# Nanobody designs against BRISC and BRCA1-A complex member 2

The target was BRISC and BRCA1-A complex member 2, in this sequence: LCVCVREQVQYITQGYQKRREYIAAFLSHFGESIAEYDAEGFTKISLLLEGLEFFFMVHIVELPLYFPRDQPTFTFQSVYQYGSTGQPFVQVQKSYPYSPRWDGNEMAKRARVYFEEFSPQFREAAVANGKP

The starting nanobody, numbered sequentially rather than by an antibody scheme, was: QVQLVETGGGLVQPGGSLRLSCAASGFLSDSIVAGWARQVPGKGLEWVSYILGSGRTRYQDSVKGRFTISRDNAKSTVYLQMNSLKPEDTAVYYCATIDLPTPSGLARTSWGQGTQVTVSS

Predicted structure:
Amino acid sequence: LCVCVREQVQYITQGYQKRREYIAAFLSHFGESIAEYDAEGFTKISLLLEGLEFFFMVHIVELPLYFPRDQPTFTFQSVYQYGSTGQPFVQVQKSYPYSPRWDGNEMAKRARVYFEEFSPQFREAAVANGKP
Amino acid sequence: QVQLVETGGGLVQPGGSLRLSCAASGFLSDSIVAGWARQVPGKGLEWVSYILGSGRTRYQDSVKGRFTISRDNAKSTVYLQMNSLKPEDTAVYYCATIDLPTPSGLARTSWGQGTQVTVSS
Repeated sequence: LCVCVREQVQYITQGYQKRREYIAAFLSHFGESIAEYDAEGFTKISLLLEGLEFFFMVHIVELPLYFPRDQPTFTFQSVYQYGSTGQPFVQVQKSYPYSPRWDGNEMAKRARVYFEEFSPQFREAAVANGKP
Repeated sequence: QVQLVETGGGLVQPGGSLRLSCAASGFLSDSIVAGWARQVPGKGLEWVSYILGSGRTRYQDSVKGRFTISRDNAKSTVYLQMNSLKPEDTAVYYCATIDLPTPSGLARTSWGQGTQVTVSS
């Protein structure tokens, strides 16, 4: 590794254990819905979820450098609709109920509630603003 | 970019069977989801069955026990065996894949053109 190794080693160690805890909790709580996750660095996980009469994906692409202090971003992705340039229709959620004091299990439980509560709004937006 | 072509649709009597095939132009091993959705007249598009990258399969409750999804990675083909067909299974069936996410974190969905399945006396 390069000259900035001391800081990287410190936050890699702390971040790795917290990211691993978070991903493990998501694997446990979302099991059948897991489409993919980063098994090496535990930096991302993708879910295929069923909302009201449609499927959608949620990506947690990069757990933040200072996770859990900084909260993850949820990217909701449609599997049906696309944007104007041909990419999948998405909505990014950076502000949802979150506490850095929750353990991974609580974070997964709270995320499930949020995905269920937000999915009708996401479906409505995808149908209204996306192209089939 | 994966191109998908469905075959095997048609007209069948209730209780009959059909086997849908979906030939992919690319490697299915690059897909994190491969499967089938259907457009039922008067309803929205709904997922019927899919295979995850792990090999795990999932089925909509209304088709469990009647439909079986499988894939052959060597032939880049996904199959849907549909048994005990009912009139409510009448729909256009689309093959779909979701690719590995790009560095931007988005996973691209590819769709086939669809194949009509009609279950009618």

All structures and effects on binding described here were computed, and none was tested experimentally.

## Design 1: p.Arg58Asn and p.Ala107Tyr

These replacements shortened a CDR2 side chain and enlarged one in CDR3. The starting nanobody, as the current lead, had no reliable placement on the target, so neither old residue had known partners. The variant probably bound the target less well. It could not be placed reliably either, which left the cause open.

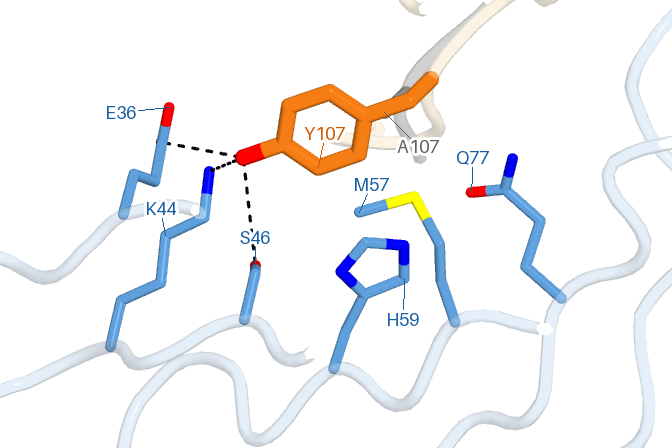
The p.Ala107Tyr site near target Glu36, Ser46 and Gln77, with the old side chain gray, the new one orange and target residues blue. Only one of the repeated predictions is pictured each time, with dashes for its possible hydrogen bonds; the discussion ignores those that don't recur across predictions.

## Design 2: p.Leu100Ile and p.Arg108Met

Binder Leu100 and Arg108, both in CDR3 and without assignable contacts, became a β-branched isomer and an uncharged residue, respectively. In the prediction, the pair seemed to hurt binding. The binding mode stayed uncertain and offered no explanation.

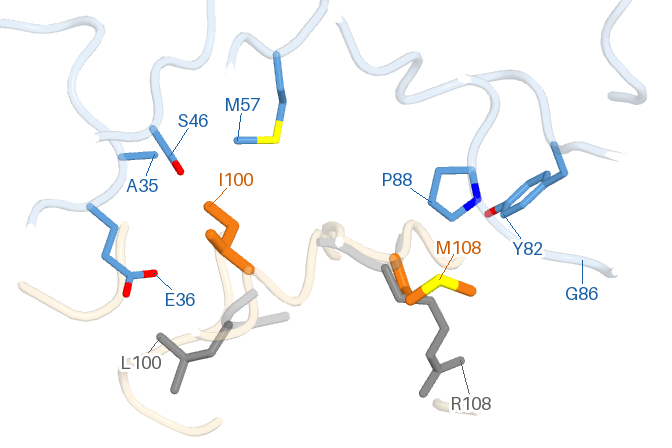
The p.Leu100Ile and p.Arg108Met sites with target Glu36, Met57, Tyr82 and Pro88.

## Design 3: p.Gly105Asn and p.Ala107Val

Two small CDR3 residues, neither with established partners, were given larger side chains. The modeled variant looked like a worse binder than the current lead. Losing glycine can restrict a loop, but there was no dependable complex in which to check that idea.

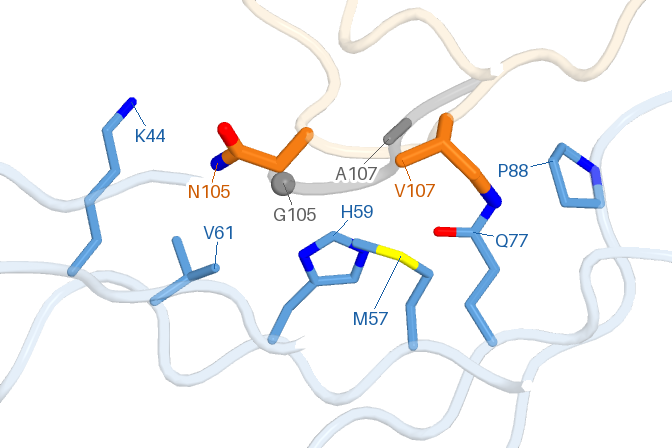
The p.Gly105Asn and p.Ala107Val sites with target Lys44, Met57, His59 and Gln77.

## Design 4: p.Ile98Val and p.Ala107Pro

Here CDR3 was trimmed at Ile98 and stiffened at Ala107, whose contacts were likewise unknown. Grafting both replacements onto the current lead loosened its predicted grip. The nanobody's position was again too doubtful to show why.

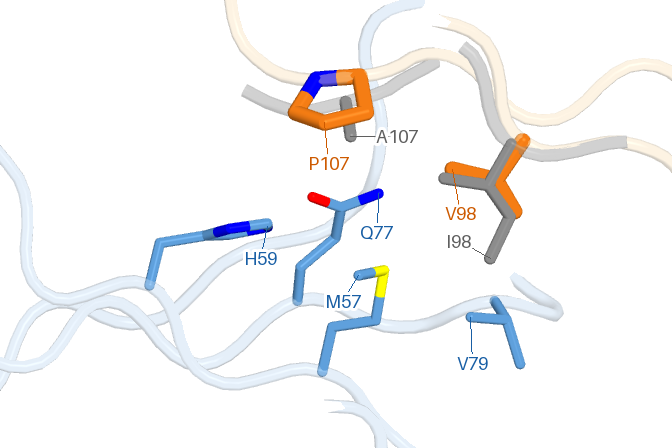
The p.Ile98Val and p.Ala107Pro sites with target Met57, His59, Gln77 and Val79.

## Design 5: p.Thr109Gln

Binder Thr109, a CDR3 residue with no defined partner, was exchanged for a longer polar one. With glutamine, the computed complex appeared less stable than the current lead's. No trustworthy contacts emerged to account for it, and the starting sequence remained the lead.

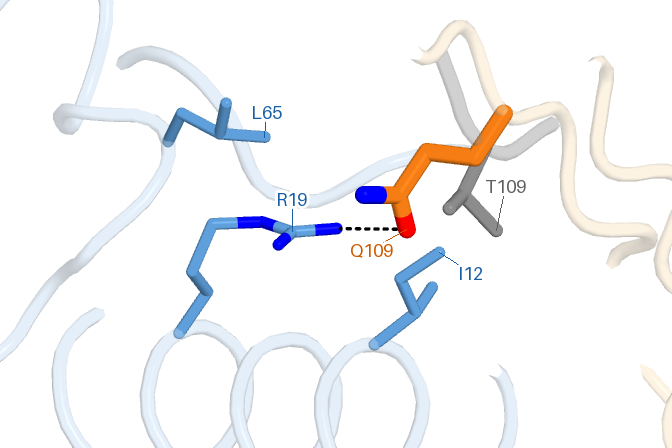
The p.Thr109Gln site with target Ile12, Arg19 and Leu65, the old binder laid onto the new pose.

## Design 6: p.Leu52Phe

This replacement put an aromatic ring in CDR2, where Leu52 had no assignable contacts. Predicted affinity rose, and the variant became the current lead.

The nanobody now had a credible placement, with Phe52 grazing target Glu32, Ile34 and Ala35, where a helix gives way to a strand. The larger, flatter side chain may have helped settle CDR2 there, although such light contact hardly explained the gain.

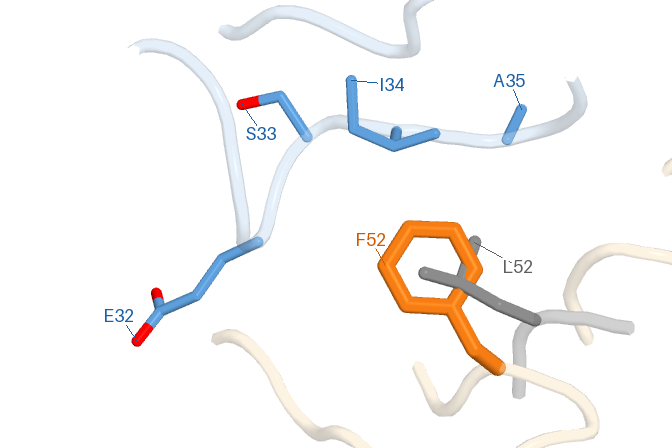
The p.Leu52Phe site with target Glu32, Ser33, Ile34 and Ala35.

## Design 7: p.Ala107Tyr

In the current lead, binder Ala107 in CDR3 engaged the target only through a backbone hydrogen bond to Gln77. With tyrosine there, the variant probably bound far better, and it took over as lead.

Tyr107 kept that bond, lay against target Glu36, Ser46, Val58 and Ile60, and hydrogen-bonded to Glu36 and Ser46. This strand surface mixes aliphatic and polar groups, which plausibly suited a ring tipped with a hydroxyl. Nearby, binder framework Trp47 moved from target Phe55 and Val79 to Glu50 and Phe54. The same tyrosine had featured in design 1, but with Asn58 and without Phe52, so its benefit apparently depended on context.

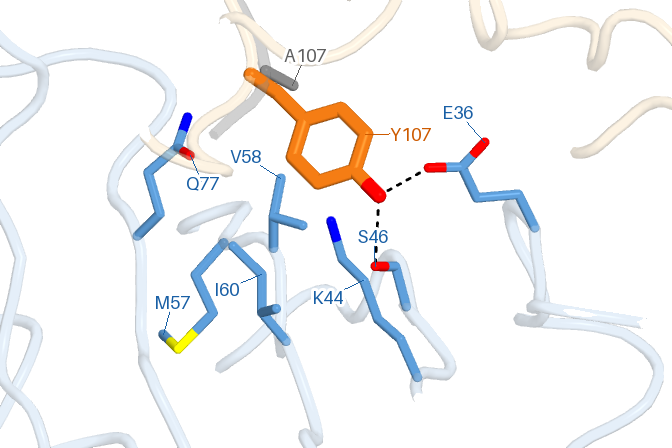
The p.Ala107Tyr site with target Glu36, Ser46, Val58, Ile60 and Gln77.

## Design 8: p.Arg56Ser and p.Tyr107Phe

Binder Arg56 in CDR2 rested against target Glu32 and hydrogen-bonded to the Ile34 backbone, while Tyr107 made the contacts just described. According to the model, the two replacements seemed to weaken binding, and they were dropped.

Phe107 kept the ring's packing and added target Ala35, but lacked the hydroxyl that had bonded to Glu36 and Ser46. Ser56 hydrogen-bonded to target Glu32, giving up arginine's packing and its link to Ile34. Either loss could have been responsible.

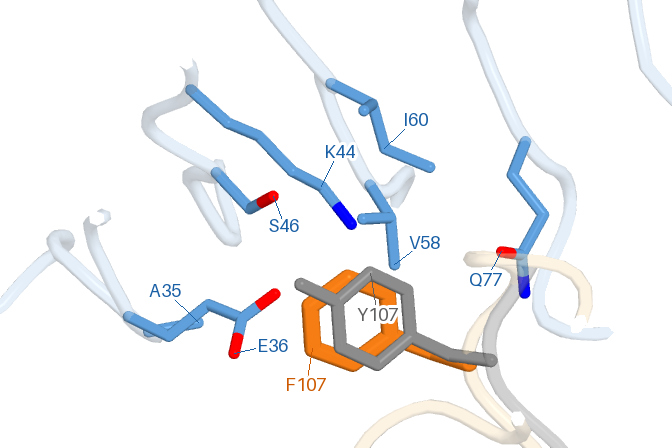
The p.Tyr107Phe site with target Ala35, Glu36, Ser46, Val58 and Ile60.

## Design 9: p.Arg56Lys and p.Leu100His

Binder Arg56, beside target Glu32 and Ile34, became lysine, and CDR3 Leu100, which only brushed target Glu36, became histidine. In the prediction, this looked like a much worse binder than the current lead.

Lys56 still lay against target Glu32 but made no bond to Ile34, and His100 remained marginal. Binder Trp47 and Tyr50 shifted from target Phe56 to Phe55. Positive charge alone may not have substituted for arginine's broad guanidinium group, though the histidine could equally have disturbed the fit.

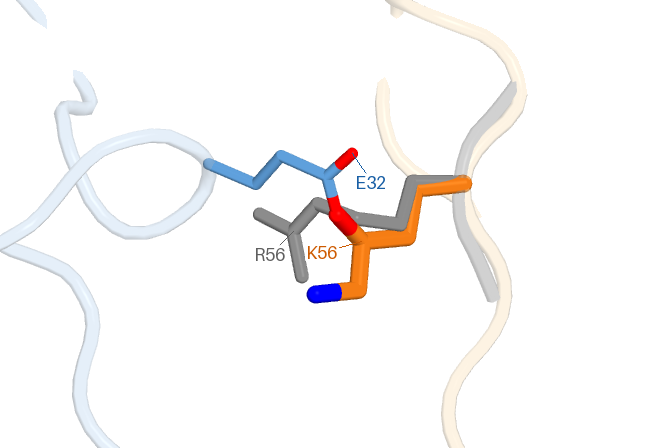
The p.Arg56Lys site with target Glu32, the old binder laid onto the new pose.

## Design 10: p.Tyr50Asp and p.Pro103Ser

Binder Tyr50 in CDR2 sat against target Leu48 and Phe56, whereas Pro103 in CDR3 had no lasting contact. Introducing both replacements improved the current lead's predicted grip, and both were carried forward.

Asp50 made only glancing contact with those hydrophobic residues, and Ser103 still had no steady partner. Binder Arg58 gained a hydrogen bond to the target Leu48 backbone, while Trp47 lost touch with target Phe54. Removing the bulky ring may have let Arg58 approach the strand, or serine may have relaxed CDR3; the two effects were not separated.

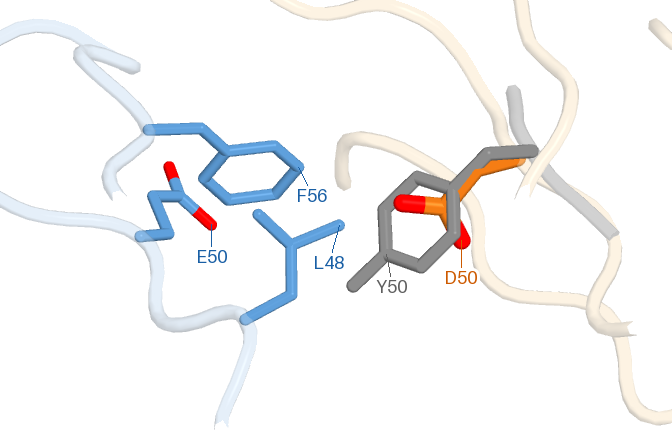
The p.Tyr50Asp site with target Leu48, Glu50 and Phe56.

## Design 11: p.Tyr107Asn

Binder Tyr107, which spanned target Glu36, Ser46, Val58 and Ile60, was replaced by a short amide. The modeled complex appeared far less stable than the current lead's.

Asn107 kept the backbone bond to target Gln77, but its side chain touched only Met57. Other binder contacts disappeared too: Trp47 with target Phe56, Ile98 with Val79, and the Gly105 backbone with Lys44. A new backbone bond from binder Thr109 to target Tyr82 did not compensate. Polarity without the ring's reach and surface was apparently insufficient.

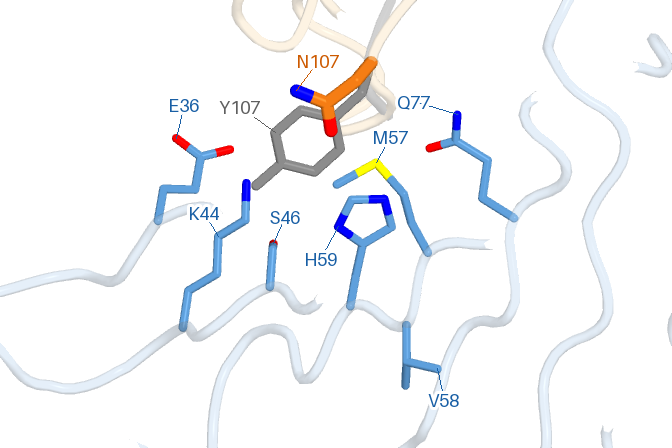
The p.Tyr107Asn site with target Glu36, Ser46, Met57, Val58 and Gln77.

## Design 12: p.Leu106Ile and p.Thr109Lys

In CDR3, Leu106 nestled against target Pro88 and Val90, while Thr109 touched target Val79 and hydrogen-bonded to Tyr82. With both replaced, predicted affinity fell sharply relative to the current lead.

The nanobody could no longer be positioned with confidence. A long, charged lysine may have been a poor match for threonine's compact site, or isoleucine's branching may have distorted the loop.

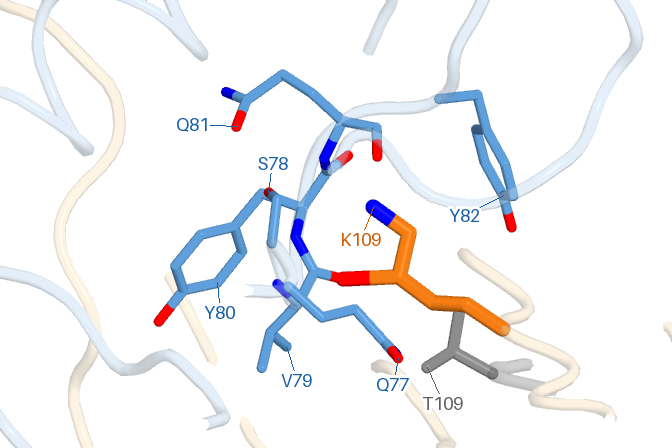
The p.Thr109Lys site with target Gln77, Val79, Tyr80 and Tyr82.

## Design 13: p.Leu106Lys

This time binder Leu106, the partner of target Pro88 and Val90, was changed alone. The lysine variant probably bound far worse than the current lead, and it had no reliable binding mode. Proline and valine offer nothing to balance a charge, so the ammonium group was likely unwelcome on this nonpolar patch.

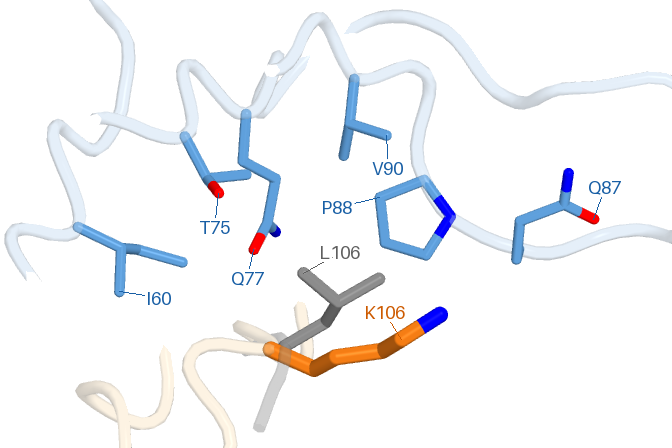
The p.Leu106Lys site with target Ile60, Pro88 and Val90, the variant laid onto the earlier design's pose.

## Design 14: p.Arg56Trp and p.Arg58Ser

In the current lead's CDR2, Arg56 leaned on target Glu32, and Arg58 hydrogen-bonded to target Ser33 and the Leu48 backbone. Replacing both seemed, in the prediction, to hurt binding badly.

No dependable placement remained. The variant had shed positive charge beside an acidic target residue, and serine was probably too short to reproduce Arg58's bonds. The bulk of tryptophan may also have contributed.

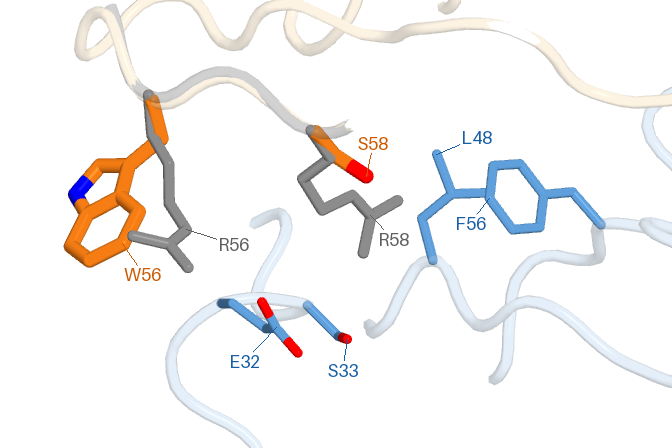
The p.Arg56Trp and p.Arg58Ser sites with target Glu32, Ser33, Leu48 and Phe56, the variant laid onto the earlier design's pose.

## Design 15: p.Leu106Tyr

Binder Leu106, against target Pro88 and Val90, was exchanged for an aromatic residue. The modeled variant looked neither better nor worse than the current lead, which kept its leucine.

Tyr106 covered the same target residues, suggesting that the patch accepted a larger, mostly nonpolar side chain. However, hydrogen bonds from binder Arg58 to target Ser33 and from the binder Gly105 backbone to target Lys44 were lost, perhaps offsetting any benefit.

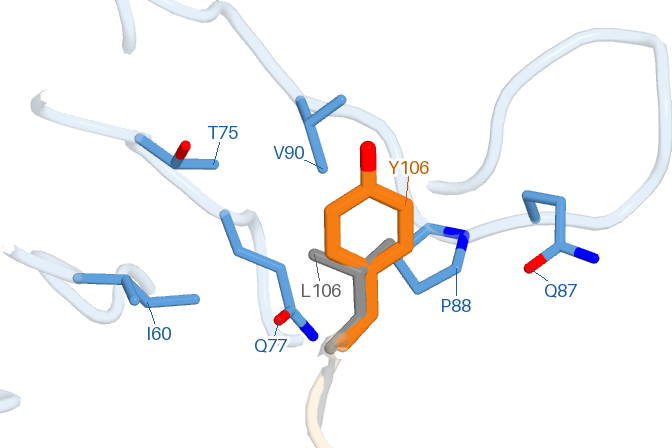
The p.Leu106Tyr site with target Ile60, Thr75, Pro88 and Val90.

## Design 16: p.Ser31Tyr and p.Tyr107Pro

Binder Ser31 in CDR1 had no persistent contact, while Tyr107 lay across target Glu36, Ser46, Val58 and Ile60. Grafting these replacements onto the current lead greatly loosened its predicted grip.

Tyr31 found no steady partner. Pro107 retained the backbone bond to target Gln77 but touched Met57 and His59 instead of tyrosine's partners. Binder Gly105, Leu106 and Thr109 lost contacts with target Lys44, Val90 and Val79, respectively. The resemblance to design 11 pointed to the missing tyrosine as the likelier cause.

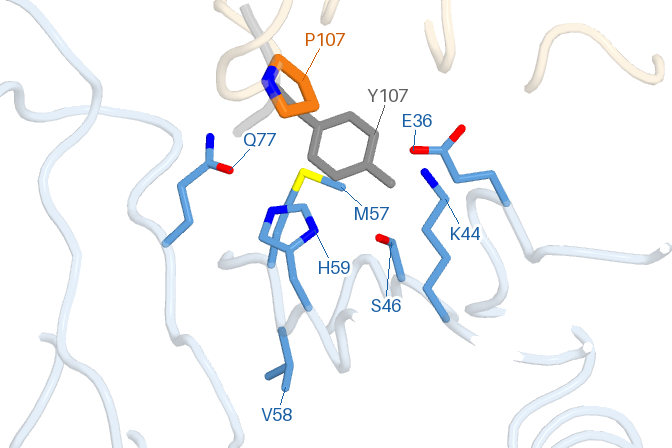
The p.Tyr107Pro site with target Glu36, Ser46, Met57, His59 and Gln77.

## What the target favored in a binder

Design 10 was the best overall, carrying p.Tyr50Asp, p.Leu52Phe, p.Pro103Ser and p.Ala107Tyr. It had a confidently modeled interface and was predicted to bind far better than the starting nanobody.

Its sequence was: QVQLVETGGGLVQPGGSLRLSCAASGFLSDSIVAGWARQVPGKGLEWVSDIFGSGRTRYQDSVKGRFTISRDNAKSTVYLQMNSLKPEDTAVYYCATIDLPTSSGLYRTSWGQGTQVTVSS

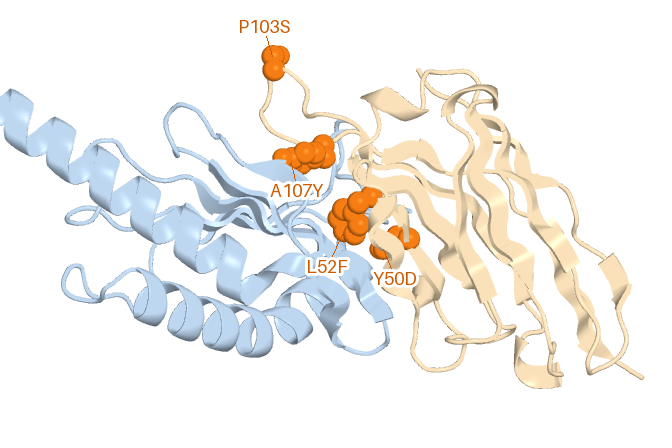
The whole final complex, with the target pale blue, the binder pale orange and side chains that differ from the start as orange spheres.

Most clearly, the predictions favored tyrosine at binder position 107, covering target Val58 and Ile60 while hydrogen-bonding to Glu36 and Ser46. Beside it, they favored leucine at 106, or about equally tyrosine, against target Pro88 and Val90. In CDR2 they favored phenylalanine at 52 by target Ala35 and, less conclusively, arginine at 56 by Glu32 and at 58 for bonds to Ser33 and the Leu48 backbone. Asp50 and Ser103 were supported only as a pair.

Hydrophobic binder residues supplied much of the remaining interface, though their individual importance was untested. Val33 and Ile98 met target Leu48, framework Trp47 met Glu50 and Phe56, and Ile98, Leu45 and Trp111 lined the loop at target Val79 and Tyr80. Binder Thr109 bonded to target Tyr82, and the Gly105 backbone to Lys44.

The predictions argued against a small side chain at binder position 107 and against lysine at 106. With less certainty, because those replacements came in pairs, they also disfavored removing the Tyr107 hydroxyl, putting lysine at 109 or giving up either CDR2 arginine.